# Reading a Minibinder Interface on an OmpA-like Domain, One Mutation at a Time

The target was an OmpA-like domain-containing protein from Acetobacteraceae, and the binder was a 94-residue minibinder. Every structure and every effect on binding described here was computed from models; none has been tested at the bench.

Target sequence: MRRALLALVILSAGLRDAAALTPTPVRQIHFDGWHARLDTAALAVLAQIAAEPPAGRWYVVEGFTDASVPPPHDRAMGLARARAAGAELIRLGIPAQLVHMRGYGATDPFSPPRGPAGMVDPAANRVTVWVCYADATICRDVRRSAP
Starting binder sequence: MSKEFHEFFKGFFDKIDEIEELADKNPEKAKKILKNLVDGIKYFTKKGPSSEDEKKLLDIYKETLASTLEKNPKIRKLITDKEFEEIIKFLKEK

Predicted structure:
Amino acid sequence: MRRALLALVILSAGLRDAAALTPTPVRQIHFDGWHARLDTAALAVLAQIAAEPPAGRWYVVEGFTDASVPPPHDRAMGLARARAAGAELIRLGIPAQLVHMRGYGATDPFSPPRGPAGMVDPAANRVTVWVCYADATICRDVRRSAP
Amino acid sequence: MSKEFHEFFKGFFDKIDEIEELADKNPEKAKKILKNLVDGIKYFTKKGPSSEDEKKLLDIYKETLASTLEKNPKIRKLITDKEFEEIIKFLKEK
Repeated sequence: MRRALLALVILSAGLRDAAALTPTPVRQIHFDGWHARLDTAALAVLAQIAAEPPAGRWYVVEGFTDASVPPPHDRAMGLARARAAGAELIRLGIPAQLVHMRGYGATDPFSPPRGPAGMVDPAANRVTVWVCYADATICRDVRRSAP
Repeated sequence: MSKEFHEFFKGFFDKIDEIEELADKNPEKAKKILKNLVDGIKYFTKKGPSSEDEKKLLDIYKETLASTLEKNPKIRKLITDKEFEEIIKFLKEK
């Protein structure tokens, strides 16, 4: 009984440790035009993120546009989107020092460009929020460049 | 979008980075660059945007500069509380 119970406790702890090897959770919010305003759906996603306890976490908030926004204005819009989402996470109680915001615009530094200049792609108008725990590649890069 | 608008804002982030880098080393130069950014945004605001896209981008750049002043202590310290209040009021207009 005691050894079987201990094995179950160790297995449960191992499952939590194994969960640290899974992909870093990511959530997305979307924008329906050239703006950085958070609609009701976006606010609900951010509330769900902030409802999880922040212990041992930090948050990478990345903002994007489609290729219809010409450079470097696409970076400006992406950054404004990331800052809007990050500010809402902070308002909901996440400590500001855990929230890292970046604007990439139409160009993701880890992926090839999404189509030709001028291309409208509504799905690209988004913010991604990475809920970082471990040494996931995106999380390592943020830690190295974070203040 | 007008060529004049594009030429002014294409260097926006490089100017922000330069202001931050110079803030301790040469604060008078950093203040001059910051003043040029604020004055440029005032110019385009008063002239009025030449297209709906330019209007949206101008709003984005106003928000970006306001957030920078509110959240970056190296840059924030380059201006007085009175200057900060005046600039933020302008940037957040409309």

OmpA-like domains are best known for binding peptidoglycan. The site on this one combined a helix carrying H73, R75, A76, M77, L79, A80 and R83 with two loops, one around W34 and H35 and the other running from V69 to P72. It therefore offered an aromatic ring (W34), a strip of small and greasy residues (A76, M77, L79, A80) and a positive charge at R83. H73 sat near the middle, able both to hydrogen-bond and to stack.

The binder met this surface with helices 1 and 3. From helix 1, F5 and H6 reached H73, K10 lay on P72, and F13 covered R75, A76 and L79. From helix 3, D53, K56 and L57 gathered around W34, I60 and Y61 sat over the helix, and T64 and S67 approached R83. Each variant below was built on the running best, which at first was the starting design.

## 1. D to I at position 53

D53, on the binder's helix 3, rested against the target's W34. The mutation exchanged a small, negatively charged side chain for a greasy, branched one. Looking at I53, the predicted verdict was unfavorable, and the starting design remained the running best. The model did not settle on a trustworthy placement, so no new contacts could be read. One inference is that losing the acid's charge and polarity mattered more than adding greasy surface near W34.

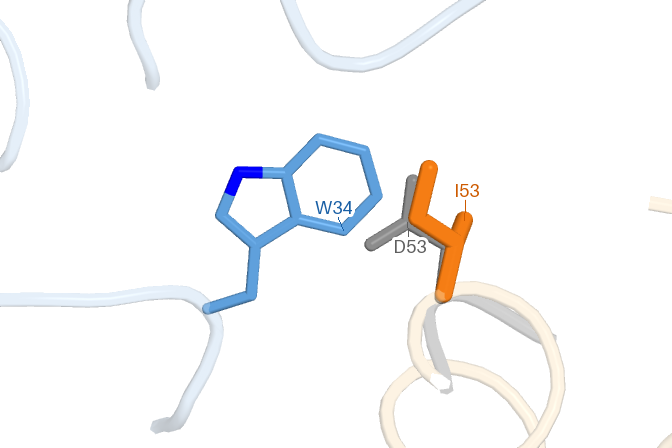
Close-up of D to I at position 53, with the old side chain in gray, the new one in orange and the target's W34 in blue. Throughout, dashed lines are the polar contacts of just the one model drawn; some don't hold up in repeat predictions, and the text doesn't count them.

## 2. K to R at position 10

K10, on helix 1, lay along the target's P72. The mutation kept the positive charge but brought a bulkier, flatter end group. Predicted affinity was greatly decreased relative to the running best, which stayed unchanged. With no reliable pose, the contacts offered no explanation. Since the charge was conserved, the size of arginine's end group is a possible cause, though only a tentative one.

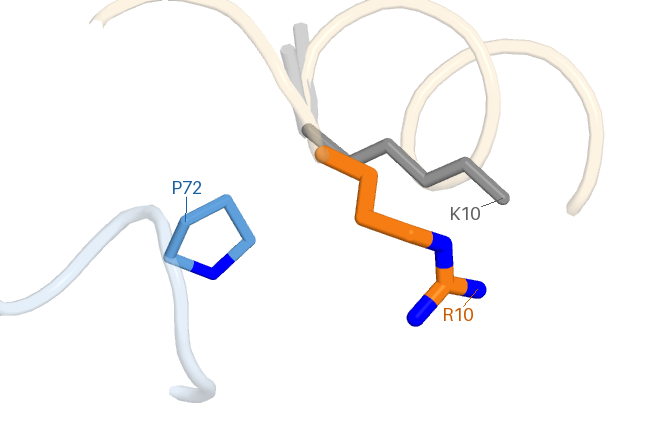
Close-up of K to R at position 10, near the target's P72.

## 3. Y to L at position 61

Y61, on helix 3, did two jobs: it hydrogen-bonded to the target's H73 and laid its ring over H73 and A76. Leucine is greasy too, but has neither a hydroxyl nor a ring. The sequence containing L61 was predicted to bind the target far more loosely, and it was set aside. Its modeled position was too uncertain to interpret. The likely reason is that leucine could not replace the tyrosine's hydrogen bond.

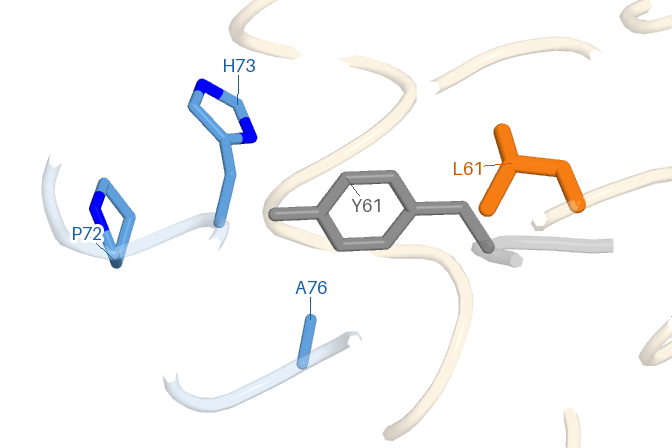
Close-up of Y to L at position 61, with the target's P72, H73 and A76.

## 4. T to Q at position 64

T64, on helix 3, hydrogen-bonded to the target's R83 through its backbone, while its short side chain added little. Glutamine is longer and still uncharged. Predicted affinity for the target after this mutation improved, and the variant became the running best. Q64 now touched A80 and hydrogen-bonded to R83, although F13 lost its contact with R75. The extra length probably let the side chain reach more of the target.

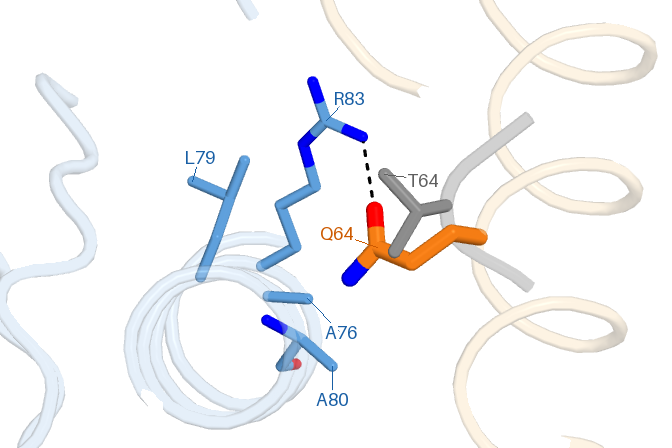
Close-up of T to Q at position 64, with the target's A76, L79, A80 and R83.

## 5. H to D at position 6

H6, on helix 1, hydrogen-bonded to the target's H73, so one histidine faced another. The mutation put a short, negatively charged side chain there. The D6 variant probably binds much more strongly, according to the prediction, and it became the running best. D6 kept the hydrogen bond to H73, and T68 gained one to R83. An acid is a natural partner for a histidine, which can carry positive charge, and that may account for much of the gain.

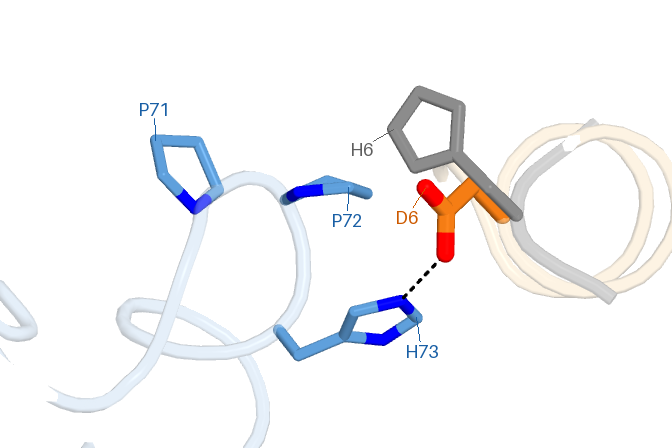
Close-up of H to D at position 6, with the target's P71, P72 and H73.

## 6. I to V at position 60

I60, on helix 3, sat against the target's H35 and M77. Valine has the same greasy character with one carbon fewer. With V60 in place, predicted binding stayed about level, and the running best was retained. V60 only grazed its neighbors. Elsewhere, Q64 and T68 lost their hydrogen bonds to R83, while the binder's D17 formed a salt bridge with it. These changes may have roughly offset one another.

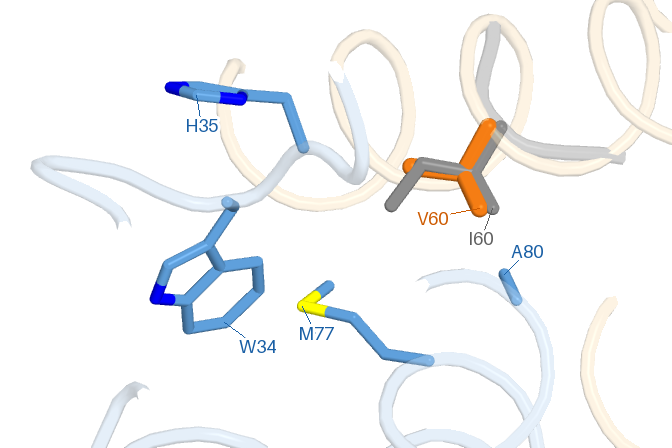
Close-up of I to V at position 60, with the target's W34, H35, M77 and A80.

## 7. D to E at position 6

This variant returned to position 6, where D6 hydrogen-bonded to the target's H73. Glutamate carries the same negative charge on a side chain one carbon longer. The predicted verdict on E6 was strongly unfavorable, so D6 stayed. E6 made only a marginal contact with H73, and its hydrogen bond was gone. Charge alone was evidently not enough in the model; the shorter acid appeared to suit the space better.

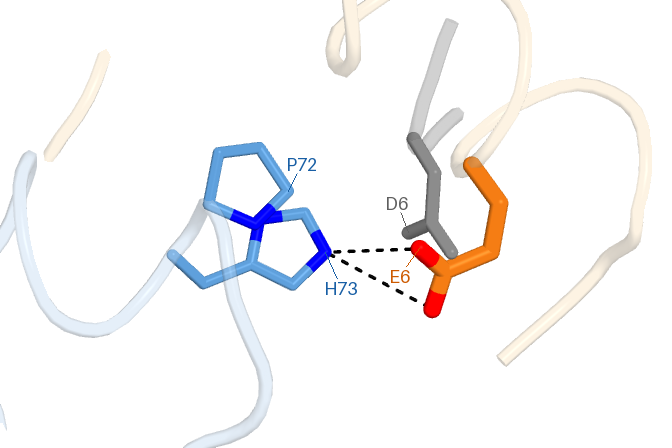
Close-up of D to E at position 6, with the target's P72 and H73.

## 8. L to W at position 57

L57, on helix 3, nestled against both W34 and H73 of the target. Tryptophan is also largely nonpolar, but much larger. Predicted affinity decreased sharply relative to the running best, which was kept. No dependable pose emerged. The likeliest reading is that the space between binder and target had no room for so large a ring system.

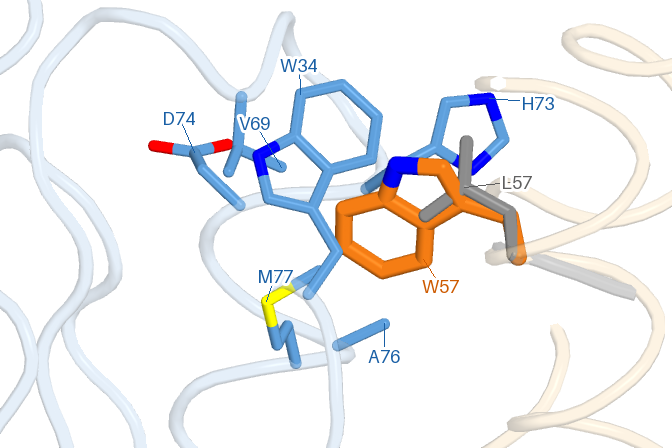
Close-up of L to W at position 57, laid onto the earlier design's pose, with the target's W34, V69, H73, D74, A76 and M77.

## 9. L to K at position 57

The same leucine, still touching W34 and H73, was next exchanged for lysine, which is long and positively charged. The sequence containing K57 was predicted to bind the target much more loosely, and L57 remained. Again the model gave no placement worth interpreting. Placing a charge where a greasy side chain had been buried against the target is a probable cost.

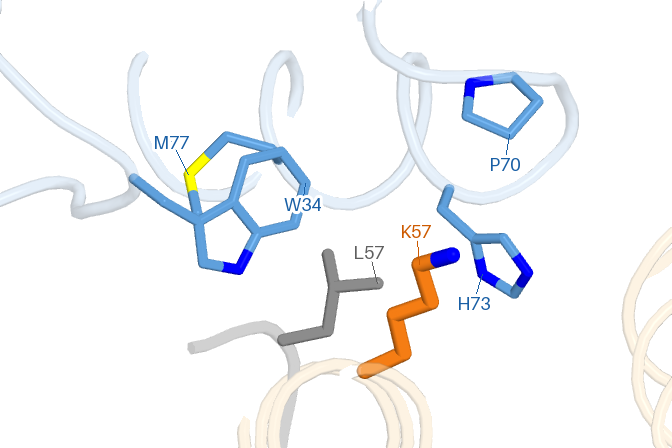
Close-up of L to K at position 57, with the target's W34, P70, H73 and M77.

## 10. Q to K at position 64

Q64 touched the target's A80 and hydrogen-bonded to R83. Lysine has similar reach but adds a positive charge. Predicted affinity after this mutation was severely reduced, and Q64 was kept. The pose was too unsure to show where K64 went. Repulsion between the new charge and the like charge of R83 is a plausible explanation.

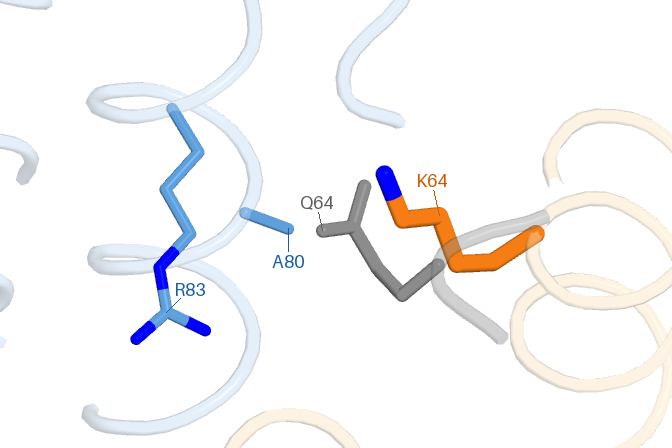
Close-up of Q to K at position 64, with the target's A80 and R83.

## 11. D to M at position 53

Position 53 came up again, with D53 still resting on the target's W34. Methionine is longer, flexible and uncharged. The M53 variant probably binds less strongly, by prediction, so the running best did not change. M53 still touched W34, so loss of that contact cannot be the explanation. As with isoleucine, the missing polarity or negative charge is the simplest candidate.

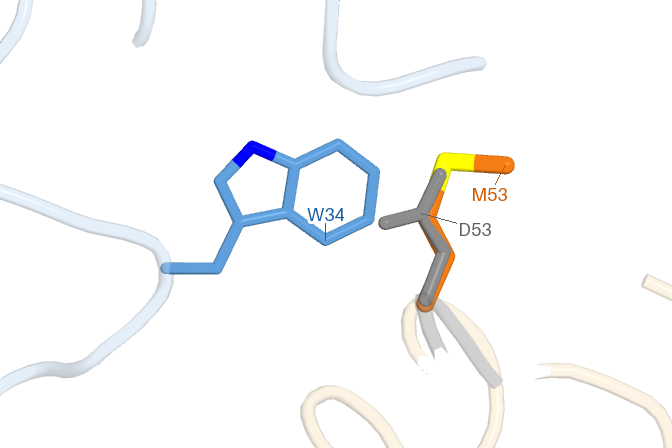
Close-up of D to M at position 53, with the target's W34.

## 12. F to S at position 9

F9, on helix 1, came only marginally near the target's H73. The mutation replaced a large aromatic side chain with a small polar one. With S9 in place, predicted binding fell, and F9 was retained. This happened even though S9 hydrogen-bonded to H73 and rested against it; meanwhile Y61 lost its own packing there. The loss of greasy bulk probably outweighed the added hydrogen bond.

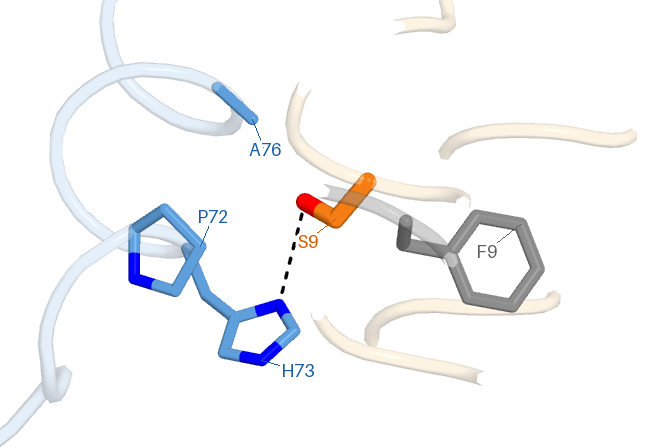
Close-up of F to S at position 9, with the target's P72, H73 and A76.

## 13. K to V at position 56

K56, on helix 3, laid its long chain against the target's W34. Valine is short, greasy and uncharged. The predicted verdict on V56 was strongly unfavorable, and the running best stood. No clear pose was available. Valine probably could not reach across W34 as lysine had.

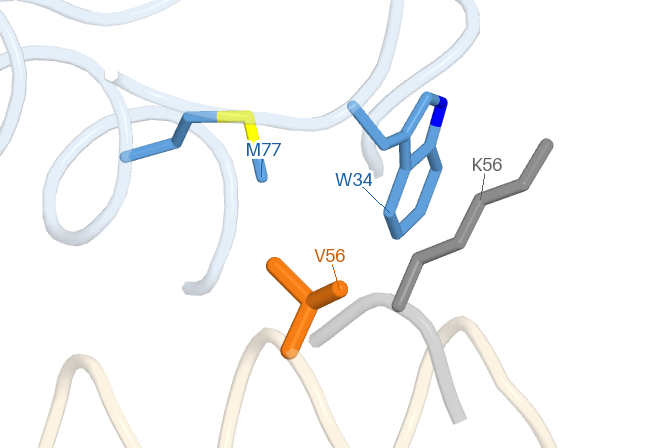
Close-up of K to V at position 56, with the target's W34 and M77.

## 14. K to R at position 56

Here the same K56 was exchanged for arginine, which preserves both length and positive charge. Predicted affinity decreased relative to the running best, so lysine stayed. R56 still lay on W34, but Q64 and T68 lost their hydrogen bonds to R83 while D17 gained a salt bridge to it. A similar trade had accompanied V60 without a clear penalty, so the contacts do not fully explain this result.

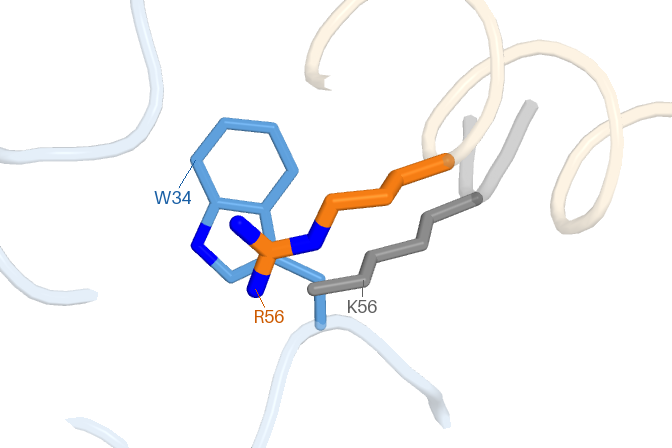
Close-up of K to R at position 56, with the target's W34.

## 15. Q to L at position 64

Q64 was again the starting point, touching A80 and hydrogen-bonded to the target's R83. Leucine gives up the polar end group for a compact, greasy one. The sequence containing L64 was predicted to bind the target more tightly, and it became the running best. L64 covered A76, L79 and A80, and its backbone hydrogen-bonded to R83. A nonpolar side chain probably matched this greasy strip better than glutamine had.

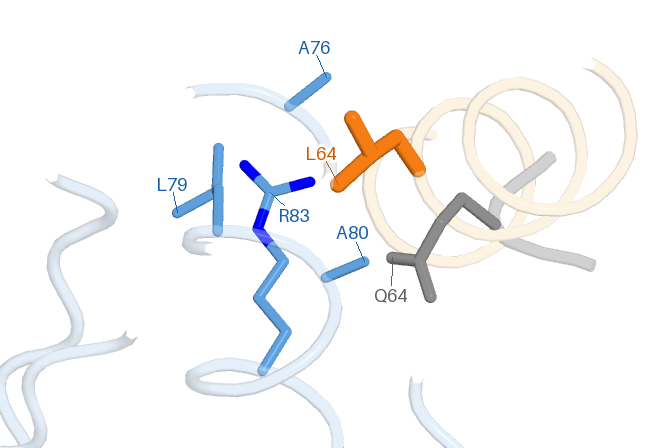
Close-up of Q to L at position 64, with the target's A76, L79, A80 and R83.

## 16. F to P at position 5

F5, near the start of helix 1, held its ring against the target's H73. Proline is smaller and has no aromatic ring. Predicted affinity for the target after this mutation was greatly reduced, and F5 was kept. The model could not place the variant with confidence. Loss of the aromatic surface facing H73 is the likely reason.

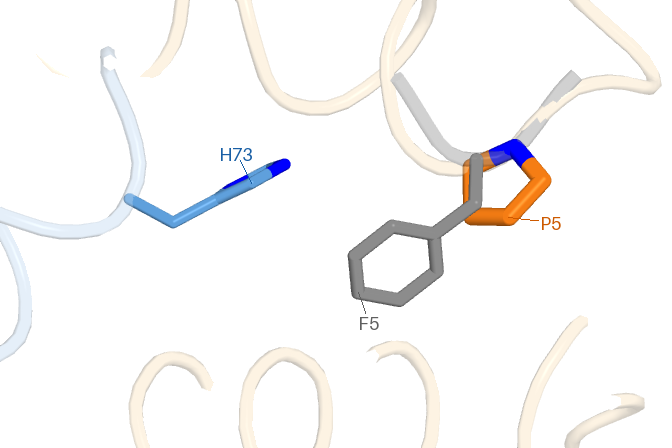
Close-up of F to P at position 5, laid onto the earlier design's pose, with the target's H73.

## The overall best and what this target wants

The overall best was the variant carrying D6 and L64, predicted to bind far more strongly than the starting design.

Final binder sequence: MSKEFDEFFKGFFDKIDEIEELADKNPEKAKKILKNLVDGIKYFTKKGPSSEDEKKLLDIYKELLASTLEKNPKIRKLITDKEFEEIIKFLKEK

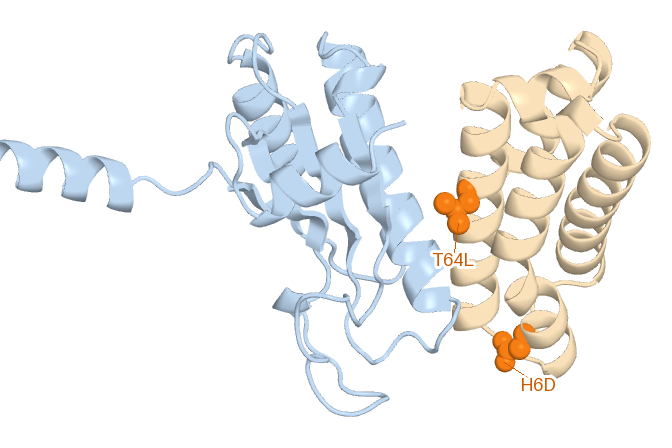
The whole final complex, with the target in pale blue, the binder in pale orange, and the side chains that differ from the start, D6 and L64, as orange spheres.

The predictions favored a binder that surrounds H73 with complementary groups: an aromatic ring at position 5, a short acid at position 6 and a tyrosine at position 61. At position 6, both histidine and the longer glutamate ranked well below aspartate.

Around W34, they favored a medium-sized greasy residue at 57, lysine at 56 and aspartate at 53. Tryptophan or a charge at 57 is best avoided, as are greasy replacements at 53. Arginine did not substitute well for lysine at 56 or at 10, though the reason remains unclear.

Along the target's helix, they favored a greasy side chain at 64 to cover A76, L79 and A80. Glutamine was a workable step up from threonine, but a positive charge so near R83 should be avoided. Position 60 tolerated either isoleucine or valine. Position 9 favored phenylalanine over serine despite its slight contact with the target, a reminder that a new hydrogen bond does not guarantee a better predicted binder.